Designing a nanobody against a leucine rich repeat variant

The target was a leucine rich repeat variant from Candidatus Jorgensenbacteria.

Target sequence: MSAEELEKLVKDPDEEVRAKVAADGNLSIGQLRQLAQDESALVRCAIPVNENVTPEVLMLLIEDKEWEARWAVANSQNASIEILRKLVNDEVEPVRTSAQEHINYLSKQKRGNRF

Starting nanobody sequence: EVQLLESGGGLVQAGDSLRLSCAASGRTFELRGMGWFRQAPGKEREFVAAISLRPAITYYADSVKGRFTISRDNAKNTVYLQMNSLKPEDTAIYYCAASFLVIERYLPRPRLYTYWGQGTQVTVSS

Modelled complex:
């Protein structure tokens, strides 16, 4: 998909089109940052799924008013331990549980990789 | 890319039970939820049930609450739909669906599910 086609989808008036490209698009960090601040909760929840998402972009979502967005951050494969430690104290139980399980997963991988 | 393989459909009588299975394979780590939709002849595809994957949270359409139970076997990446007290109005093609997103108010929307199974027919005769 061309950069021109991606930019059109990022600005599409339909939130479902924007959410699909937020999750699956080969987006620049600028486009990811833009969609992480989208008016639609559906779009913001899709950002943590994106392969190119960074901890910087995920930090925009850790205090999102929609708990499902914070939950998506806790489950993102690109979430840093710093981010996850903030989410283990979240007011919403699924967010706390997902963050703790993710921390446990990363701790096991870190031990295996070192030795 | 995720592939979904459904099984367990069939012809039964009202009051009977059936159990549907949906096995997911491929890039499954990124999945956040799986669920079931159904489509009767001449009707739109409608939401039946969904389950989130970490942690497991279940969601049901009002029409099936108390009769259907969705569950997951994490080790097999398989989701089940136990359908009890079946009625003729439950007759439909049942589709498994999978999503990278779980937002409760969006779960009934078929367009938000990225992957779909081929469907399995459930027929409930009176």
């Amino acid at each position: 998909m061309s950069a021109e086609e991606l930019e059109k989808l990022v600005k599409d008036p339909d939130e479902e089109v924007r959410a699909k490209v937020a999750a699956d698009g080969n987006l620049s960090i600028g486009q990811l940052r833009q969609l992480a601040q989208d008016e639609s909760a559906l779009v913001r929840c899709a950002i943590p799924v994106n392969e190119n998402v960074t901890p910087e972009v995920l930090m925009l979502l850790i205090e999102d008013k929609e708990w499902e967005a914070r939950w998506a951050v806790a489950n993102s494969q690109n979430a840093s331990i710093e981010i996850l430690r903030k989410l283990v104290n979240d007011e919403v139980e699924p967010v706390r549980t997902s963050a703790q399980e993710h921390i446990n997963y990363l701790s096991k991988q870190k031990r295996g990789n070192r030795f | 890319e995720v592939q979904l393989l459904e099984s367990g459909g069939g012809l039964v009588q009202a009051g009977d039970s059936l159990r549907l299975s949906c096995a997911a394979s491929g890039r499954t780590f990124e999945l956040r939820g799986m669920g079931w939709f159904r489509q009767a002849p001449g009707k739109e595809r409608e939401f039946v049930a969904a389950i989130s994957l970490r942690p497991a949270i279940t969601y049901y359409a009002d029409s099936v609450k108390g009769r259907f139970t969705i569950s997951r076997d994490n080790a097999k990446n398989t989701v089940y739909l136990q359908m009890n007290s079946l009625k003729p109005e439950d007759t439909a093609i049942y589709y498994c669906a999978a999503s990278f997103l779980v937002i409760e108010r969006y779960l009934p929307r078929p367009r938000l599910y990225t992957y779909w199974g081929q469907g399995t027919q459930v027929t409930v005769s009176s």

All structures and binding outcomes here were computed, not measured.

1. The first variant changed the binder's tyrosine 106 to arginine, in CDR3. The tyrosine had hydrogen-bonded to the target's Glu15 and rested against Glu15 and Leu42. The predicted binding call was a loss, so the starting design remained the baseline. The variant could not be placed reliably on the target, but the result suggested that a positive charge did not make up for losing the tyrosine.

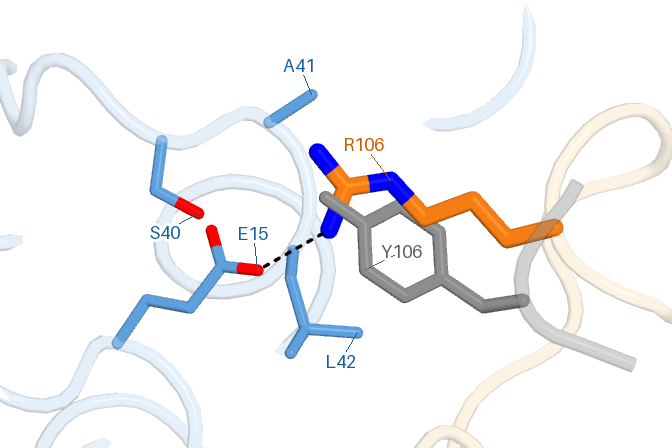
Tyrosine 106 to arginine, with the old side chain in gray, the new one in orange, and the target's Glu15, Ser40, Ala41 and Leu42 in blue. In every panel, a dashed line is a polar contact in that particular model; some don't hold up in repeat predictions, and the text doesn't count them.

2. This variant combined arginine 54 to serine, in CDR2, with tyrosine 106 to arginine. Arg54 had made backbone hydrogen bonds to the target's Trp71 and Ser98, while Tyr106 had met its Glu15 and Leu42. The pair was predicted to weaken binding and was dropped. No dependable bound structure emerged, and the serine's own effect remained unclear.

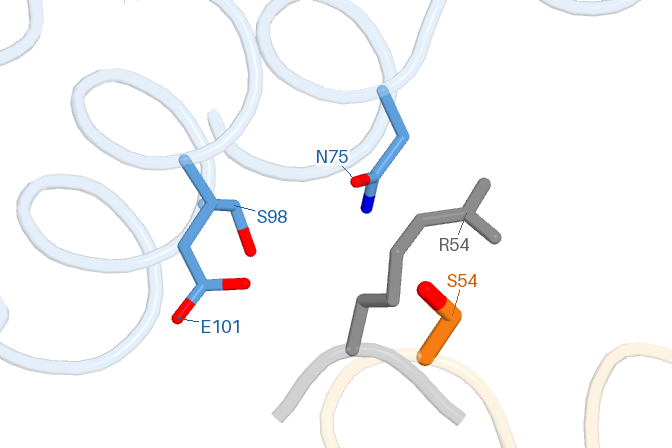
Arginine 54 to serine, with the target's Asn75, Ser98 and Glu101.

3. Isoleucine 103 to leucine altered a CDR3 residue that lay against the target's Leu42 and Cys45. The modelled complex bound more tightly than the baseline, and the substitution was kept. Leu103 retained those contacts and also reached the target's Ala41 and Glu68. Leucine is the same size as isoleucine but branches farther from the backbone, so the gain probably came from shape.

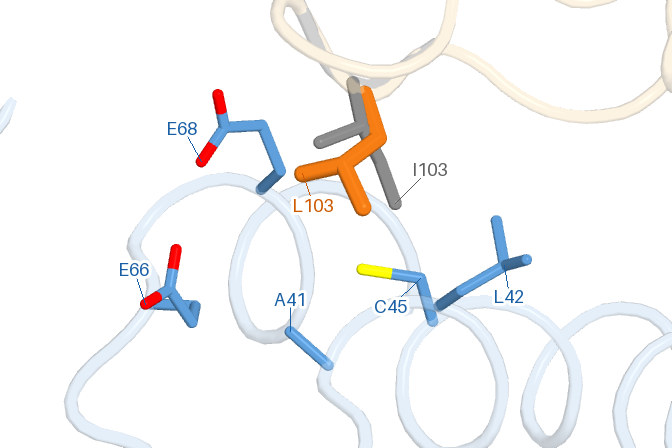
Isoleucine 103 to leucine, with the target's Ala41, Leu42, Cys45 and Glu68.

4. Proline 55 to methionine replaced a CDR2 residue nestled against the target's Trp71, Pro94 and Thr97. The computed binding call was a large loss, and proline stayed. The variant had no trustworthy placement. Proline's compact ring restricts the backbone, and a long, flexible methionine may have disturbed both the loop's shape and its fit.

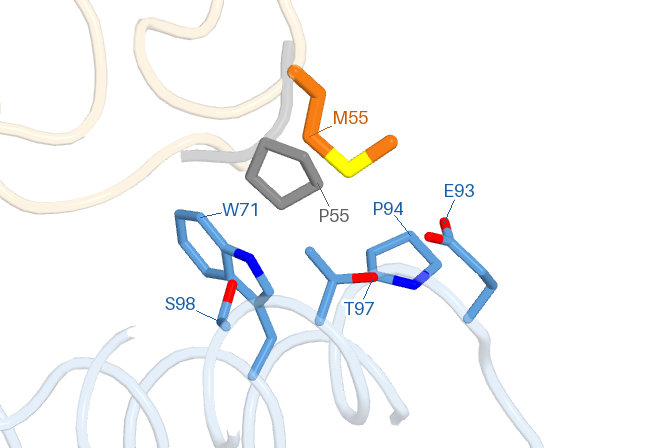
Proline 55 to methionine, with the target's Trp71, Pro94 and Thr97.

5. Arginine 111 to lysine changed a CDR3 residue that formed salt bridges with the target's Asp14 and Glu16 and leaned on Glu16. The substitution was predicted to leave binding about as it was, and was not adopted. Lys111 still touched Glu16 but made neither bridge, while the binder's Leu101 gained contact with the target's Cys45. A long, positive side chain near these acids may have been enough.

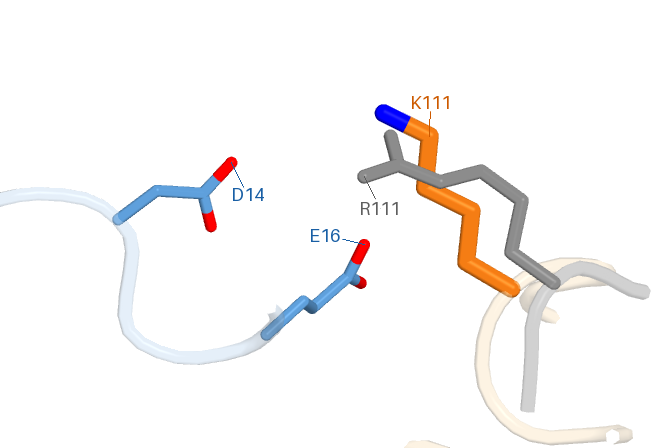
Arginine 111 to lysine, with the target's Asp14 and Glu16.

6. Glutamate 30 to proline, in CDR1, came with tyrosine 106 to phenylalanine. Glu30 had only grazed the target's Gln77, whereas Tyr106 had hydrogen-bonded to its Glu15 and touched its Leu42. The complex was predicted to bind far less tightly than the baseline, which stood. No reliable structure showed why. Proline could have strained CDR1, and phenylalanine lacks tyrosine's hydroxyl, but the effects could not be separated.

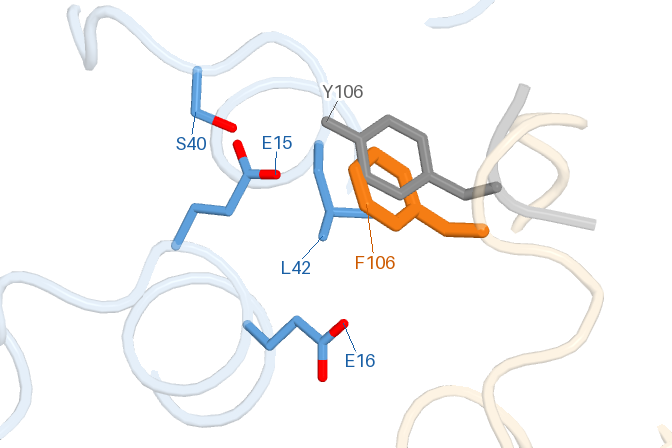
Tyrosine 106 to phenylalanine, with the target's Glu15, Glu16, Ser40 and Leu42.

7. Valine 102 to phenylalanine enlarged a CDR3 residue that sat against the target's Trp71. The predicted binding call was a gain, and Phe102 joined Leu103 in the baseline. Its partner was still Trp71. An aromatic ring probably covered the broad tryptophan surface better than the small valine had.

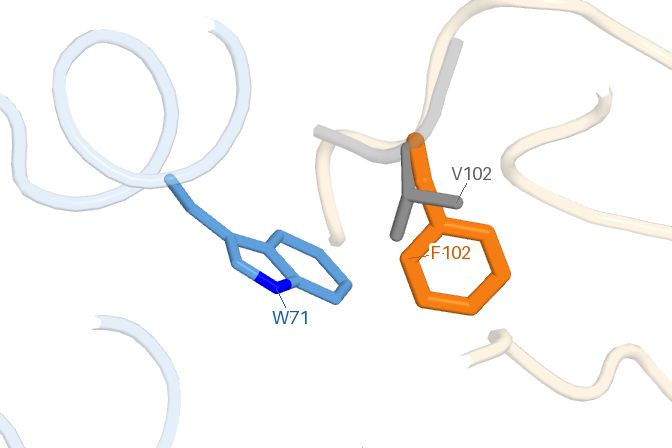
Valine 102 to phenylalanine, with the target's Trp71.

8. Leucine 112 to glutamine put a polar group at a CDR3 position that just brushed the target's Leu42. Its computed effect was to weaken binding, so leucine was retained. Gln112 brushed Leu42 in the same way, and the contacts did not explain the loss.

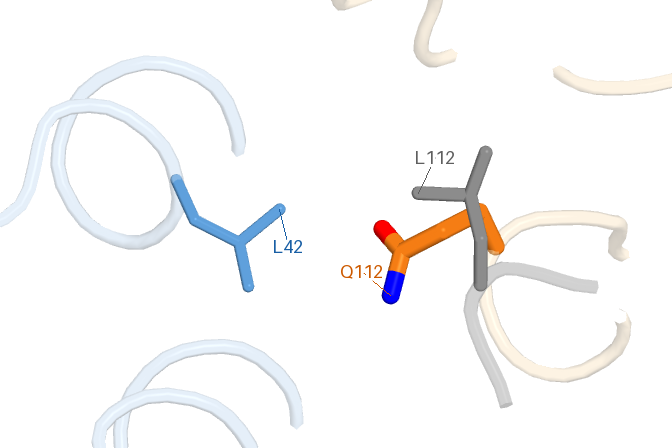
Leucine 112 to glutamine, with the target's Leu42.

9. Arginine 111 to asparagine replaced the salt-bridge partner of the target's Asp14 and Glu16. The modelled complex bound less tightly than the baseline, and the variant was set aside. Asn111 only skimmed the target's Glu16 and Lys20, although the binder's Arg32 gained contact with the target's Trp71. Unlike lysine, asparagine offered neither charge nor reach, which likely accounted for the difference.

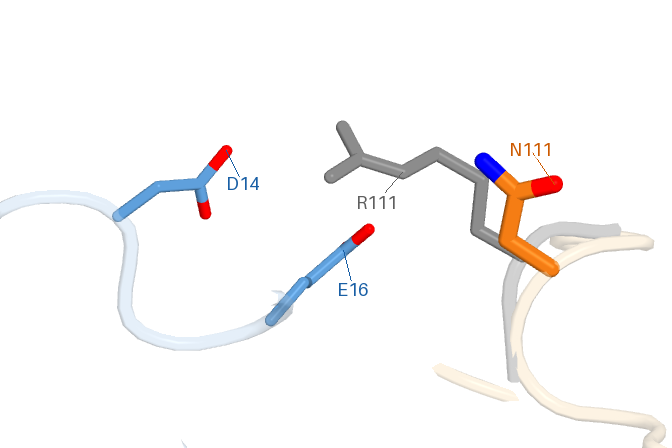
Arginine 111 to asparagine, with the target's Asp14 and Glu16.

10. Tyrosine 106 to arginine was tried on the baseline carrying Phe102 and Leu103, where the tyrosine still engaged the target's Glu15 and Leu42. The binding prediction was a loss, and tyrosine stayed. Arg106 formed a salt bridge with Glu15 but gave up the ring's packing. The binder's Phe102 gained the target's Trp67, while Leu103 lost the target's Cys45. The charge pair was apparently worth less than the fit it replaced.

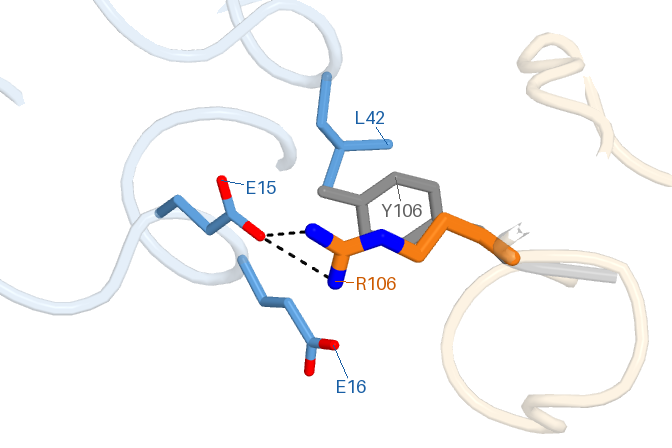
Tyrosine 106 to arginine, with the target's Glu15, Glu16 and Leu42.

11. Arginine 32 to serine, in CDR1, was paired with arginine 111 to glutamate. Arg32 had lain against the target's Asn75 and hydrogen-bonded to its backbone, and Arg111 had bridged to the target's Asp14 and Glu16. Together they weakened predicted binding, and neither was kept. Ser32 had no stable contact, and Glu111 put a negative charge beside Glu16. Lost contacts, repulsion or both could have been responsible.

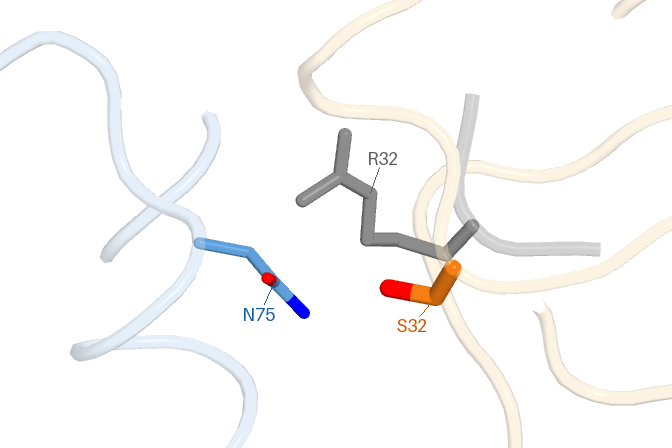
Arginine 32 to serine, with the target's Asn75.

12. Glutamate 30 to serine was combined with leucine 101 to valine, in CDR3. In this baseline, Glu30 rested on the target's Gln77 and Leu101 on its Ala46. The complex was predicted to bind far more tightly, and both substitutions were carried forward. Ser30 only grazed the target's Val49, while Val101 fitted against its Leu42, Cys45 and Ala46. The binder's Arg27 gained a salt bridge to the target's Asp24 and contact with its Glu51, and the binder's Phe29 met the target's Arg114. Smaller side chains may have let both loops settle closer, though neither substitution could be credited alone.

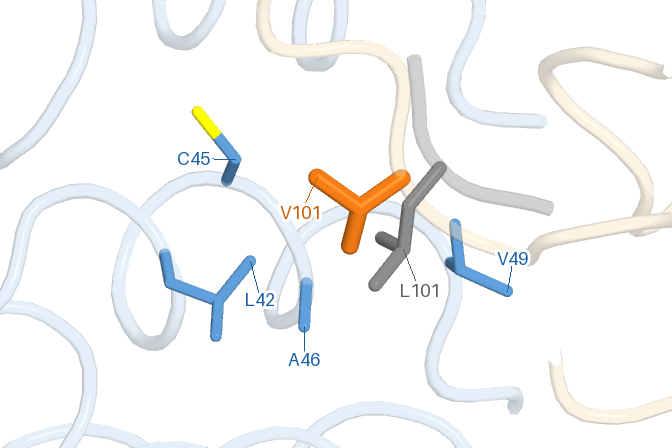
Leucine 101 to valine, with the target's Leu42, Cys45, Ala46 and Val49.

13. Alanine 56 to threonine, in CDR2, accompanied phenylalanine 100 to glutamine, in CDR3. Ala56 had no lasting contact, while Phe100 covered the target's Ala23, Asp24 and Val49. The pair left computed binding about the same, and the baseline was unchanged. Thr56 also found no steady partner. Gln100 hydrogen-bonded to Asp24, but the binder's Arg27 lost its salt bridge to that residue, so gains and losses may have cancelled.

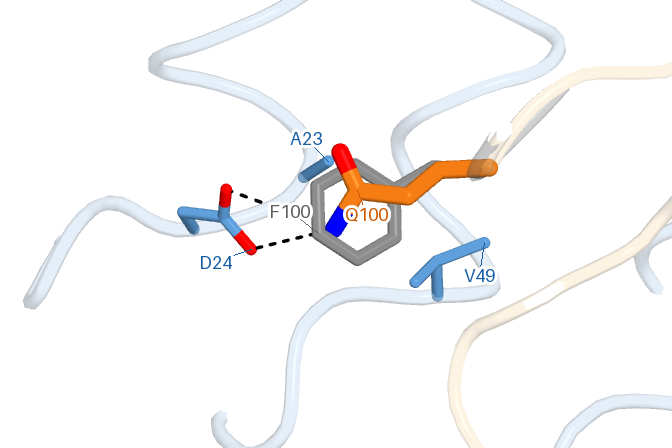
Phenylalanine 100 to glutamine, with the target's Ala23, Asp24 and Val49.

14. Tyrosine 106 to serine shortened the residue that met the target's Glu15 and Leu42. The predicted binding call was a large loss, and the variant was discarded. Ser106 lost the hydrogen bond to Glu15 and scarcely reached Leu42, and the binder's Ile57 lost contact with the target's Trp67. A hydroxyl seemed of little use without the ring to position it and supply packing.

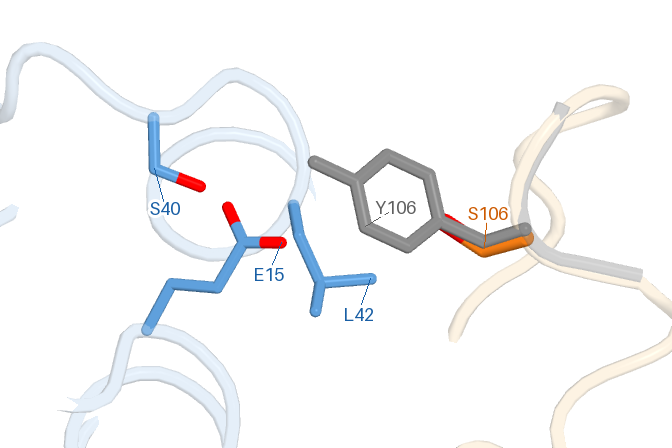
Tyrosine 106 to serine, with the target's Glu15, Ser40 and Leu42.

15. Phenylalanine 29 to leucine, in CDR1, came with serine 52 to phenylalanine, in CDR2. Phe29 had touched the target's Gln77 and Arg114, and Ser52 its Trp71. The modelled effect was weaker binding, so both were dropped. Neither new residue held a steady contact, and the binder's Arg27 and Arg32 lost the target's Glu51 and Asn75, respectively. In CDR3, Phe102 gained the target's Trp67 and Glu68, and the binder's Glu104 made a backbone hydrogen bond to Glu68. This suggested a shifted binder, which either substitution might have caused.

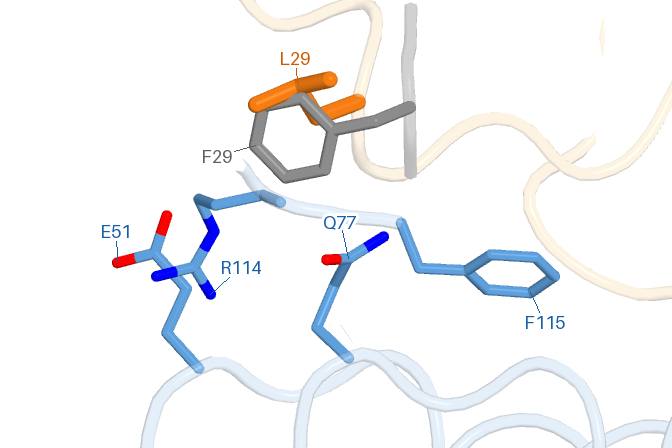
Phenylalanine 29 to leucine, with the target's Glu51, Gln77, Arg114 and Phe115.

16. Serine 52 to histidine changed the same neighbour of the target's Trp71, this time alone. The computed complex bound far less tightly than the baseline, and serine stayed. His52 still touched Trp71, but the binder's Arg27, Phe29 and Arg54 lost their respective links to the target's Asp24, Arg114 and Asn75. A bulky ring here probably displaced the surrounding loops, a reading also consistent with the Phe52 variant.

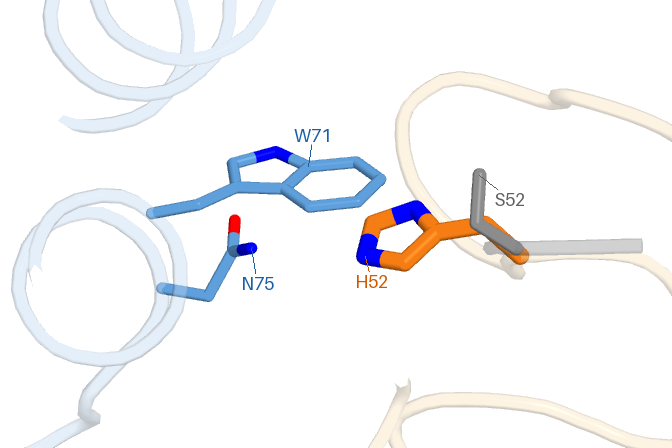
Serine 52 to histidine, with the target's Trp71 and Asn75.

17. Isoleucine 57 to leucine, in CDR2, was paired with glutamate 104 to arginine, in CDR3. Ile57 had rested on the target's Trp67 and Pro94, and Glu104 had sat near the target's similarly charged Glu68. The predicted binding call was a gain, and both were kept. Leu57 held the same partners, Arg104 made a backbone hydrogen bond to Glu68, and the binder's Arg54 gained a hydrogen bond to the backbone of the target's Phe115. Relief of repulsion was a plausible cause, but leucine's share could not be separated.

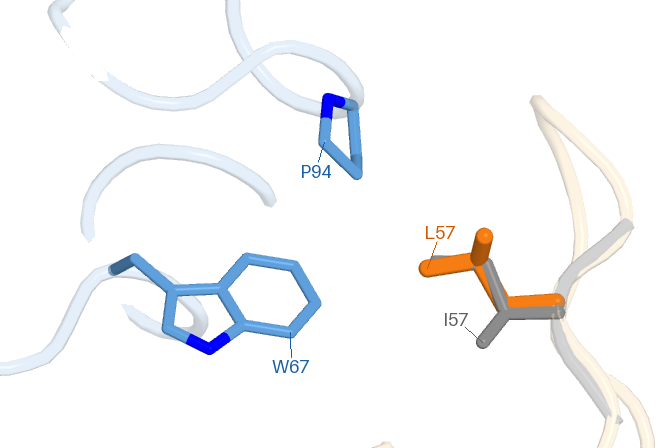
Isoleucine 57 to leucine, with the target's Trp67 and Pro94.

Variant 17 was the best design overall, with predicted binding far better than the start and a confidently modelled interface. Its new residues were Ser30, Leu57, Val101, Phe102, Leu103 and Arg104.

Final sequence: EVQLLESGGGLVQAGDSLRLSCAASGRTFSLRGMGWFRQAPGKEREFVAAISLRPALTYYADSVKGRFTISRDNAKNTVYLQMNSLKPEDTAIYYCAASFVFLRRYLPRPRLYTYWGQGTQVTVSS

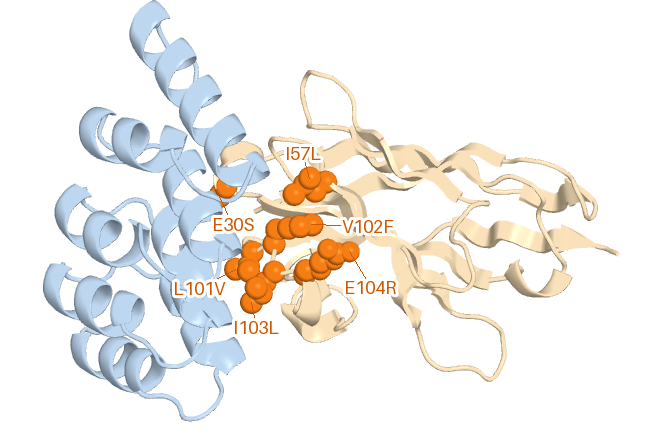
The whole final complex, with the target in pale blue, the binder in pale orange and the side chains that differ from the start as orange spheres.

The predictions favored a binder with a well-fitted hydrophobic stretch in CDR3: Val101 and Leu103 on the target's Leu42 and Cys45, and aromatic Phe102 on its Trp71. Position 106 did best as tyrosine, offering both a ring and a hydrogen bond at the target's Glu15 and Leu42. Positive side chains met the target's acids, with the binder's Arg27, Arg105 and Arg109 facing Asp24, Glu66 and Glu15, respectively. Arginine or lysine served at 111, near the target's Asp14 and Glu16. In CDR2, the favored arrangement had a small Ser52 beside the target's Trp71, with rigid Pro55 and aliphatic Leu57 at its Pro94, while the binder's Arg32 and Arg54 hydrogen-bonded to the target's Asn75.

The predictions disfavored bulk at binder position 52, methionine at 55, arginine or serine at 106, asparagine at 111 and glutamine at 112. Paired substitutions also suggested, less directly, avoiding acidic side chains at 104 and 111, where they faced the target's own negative charges.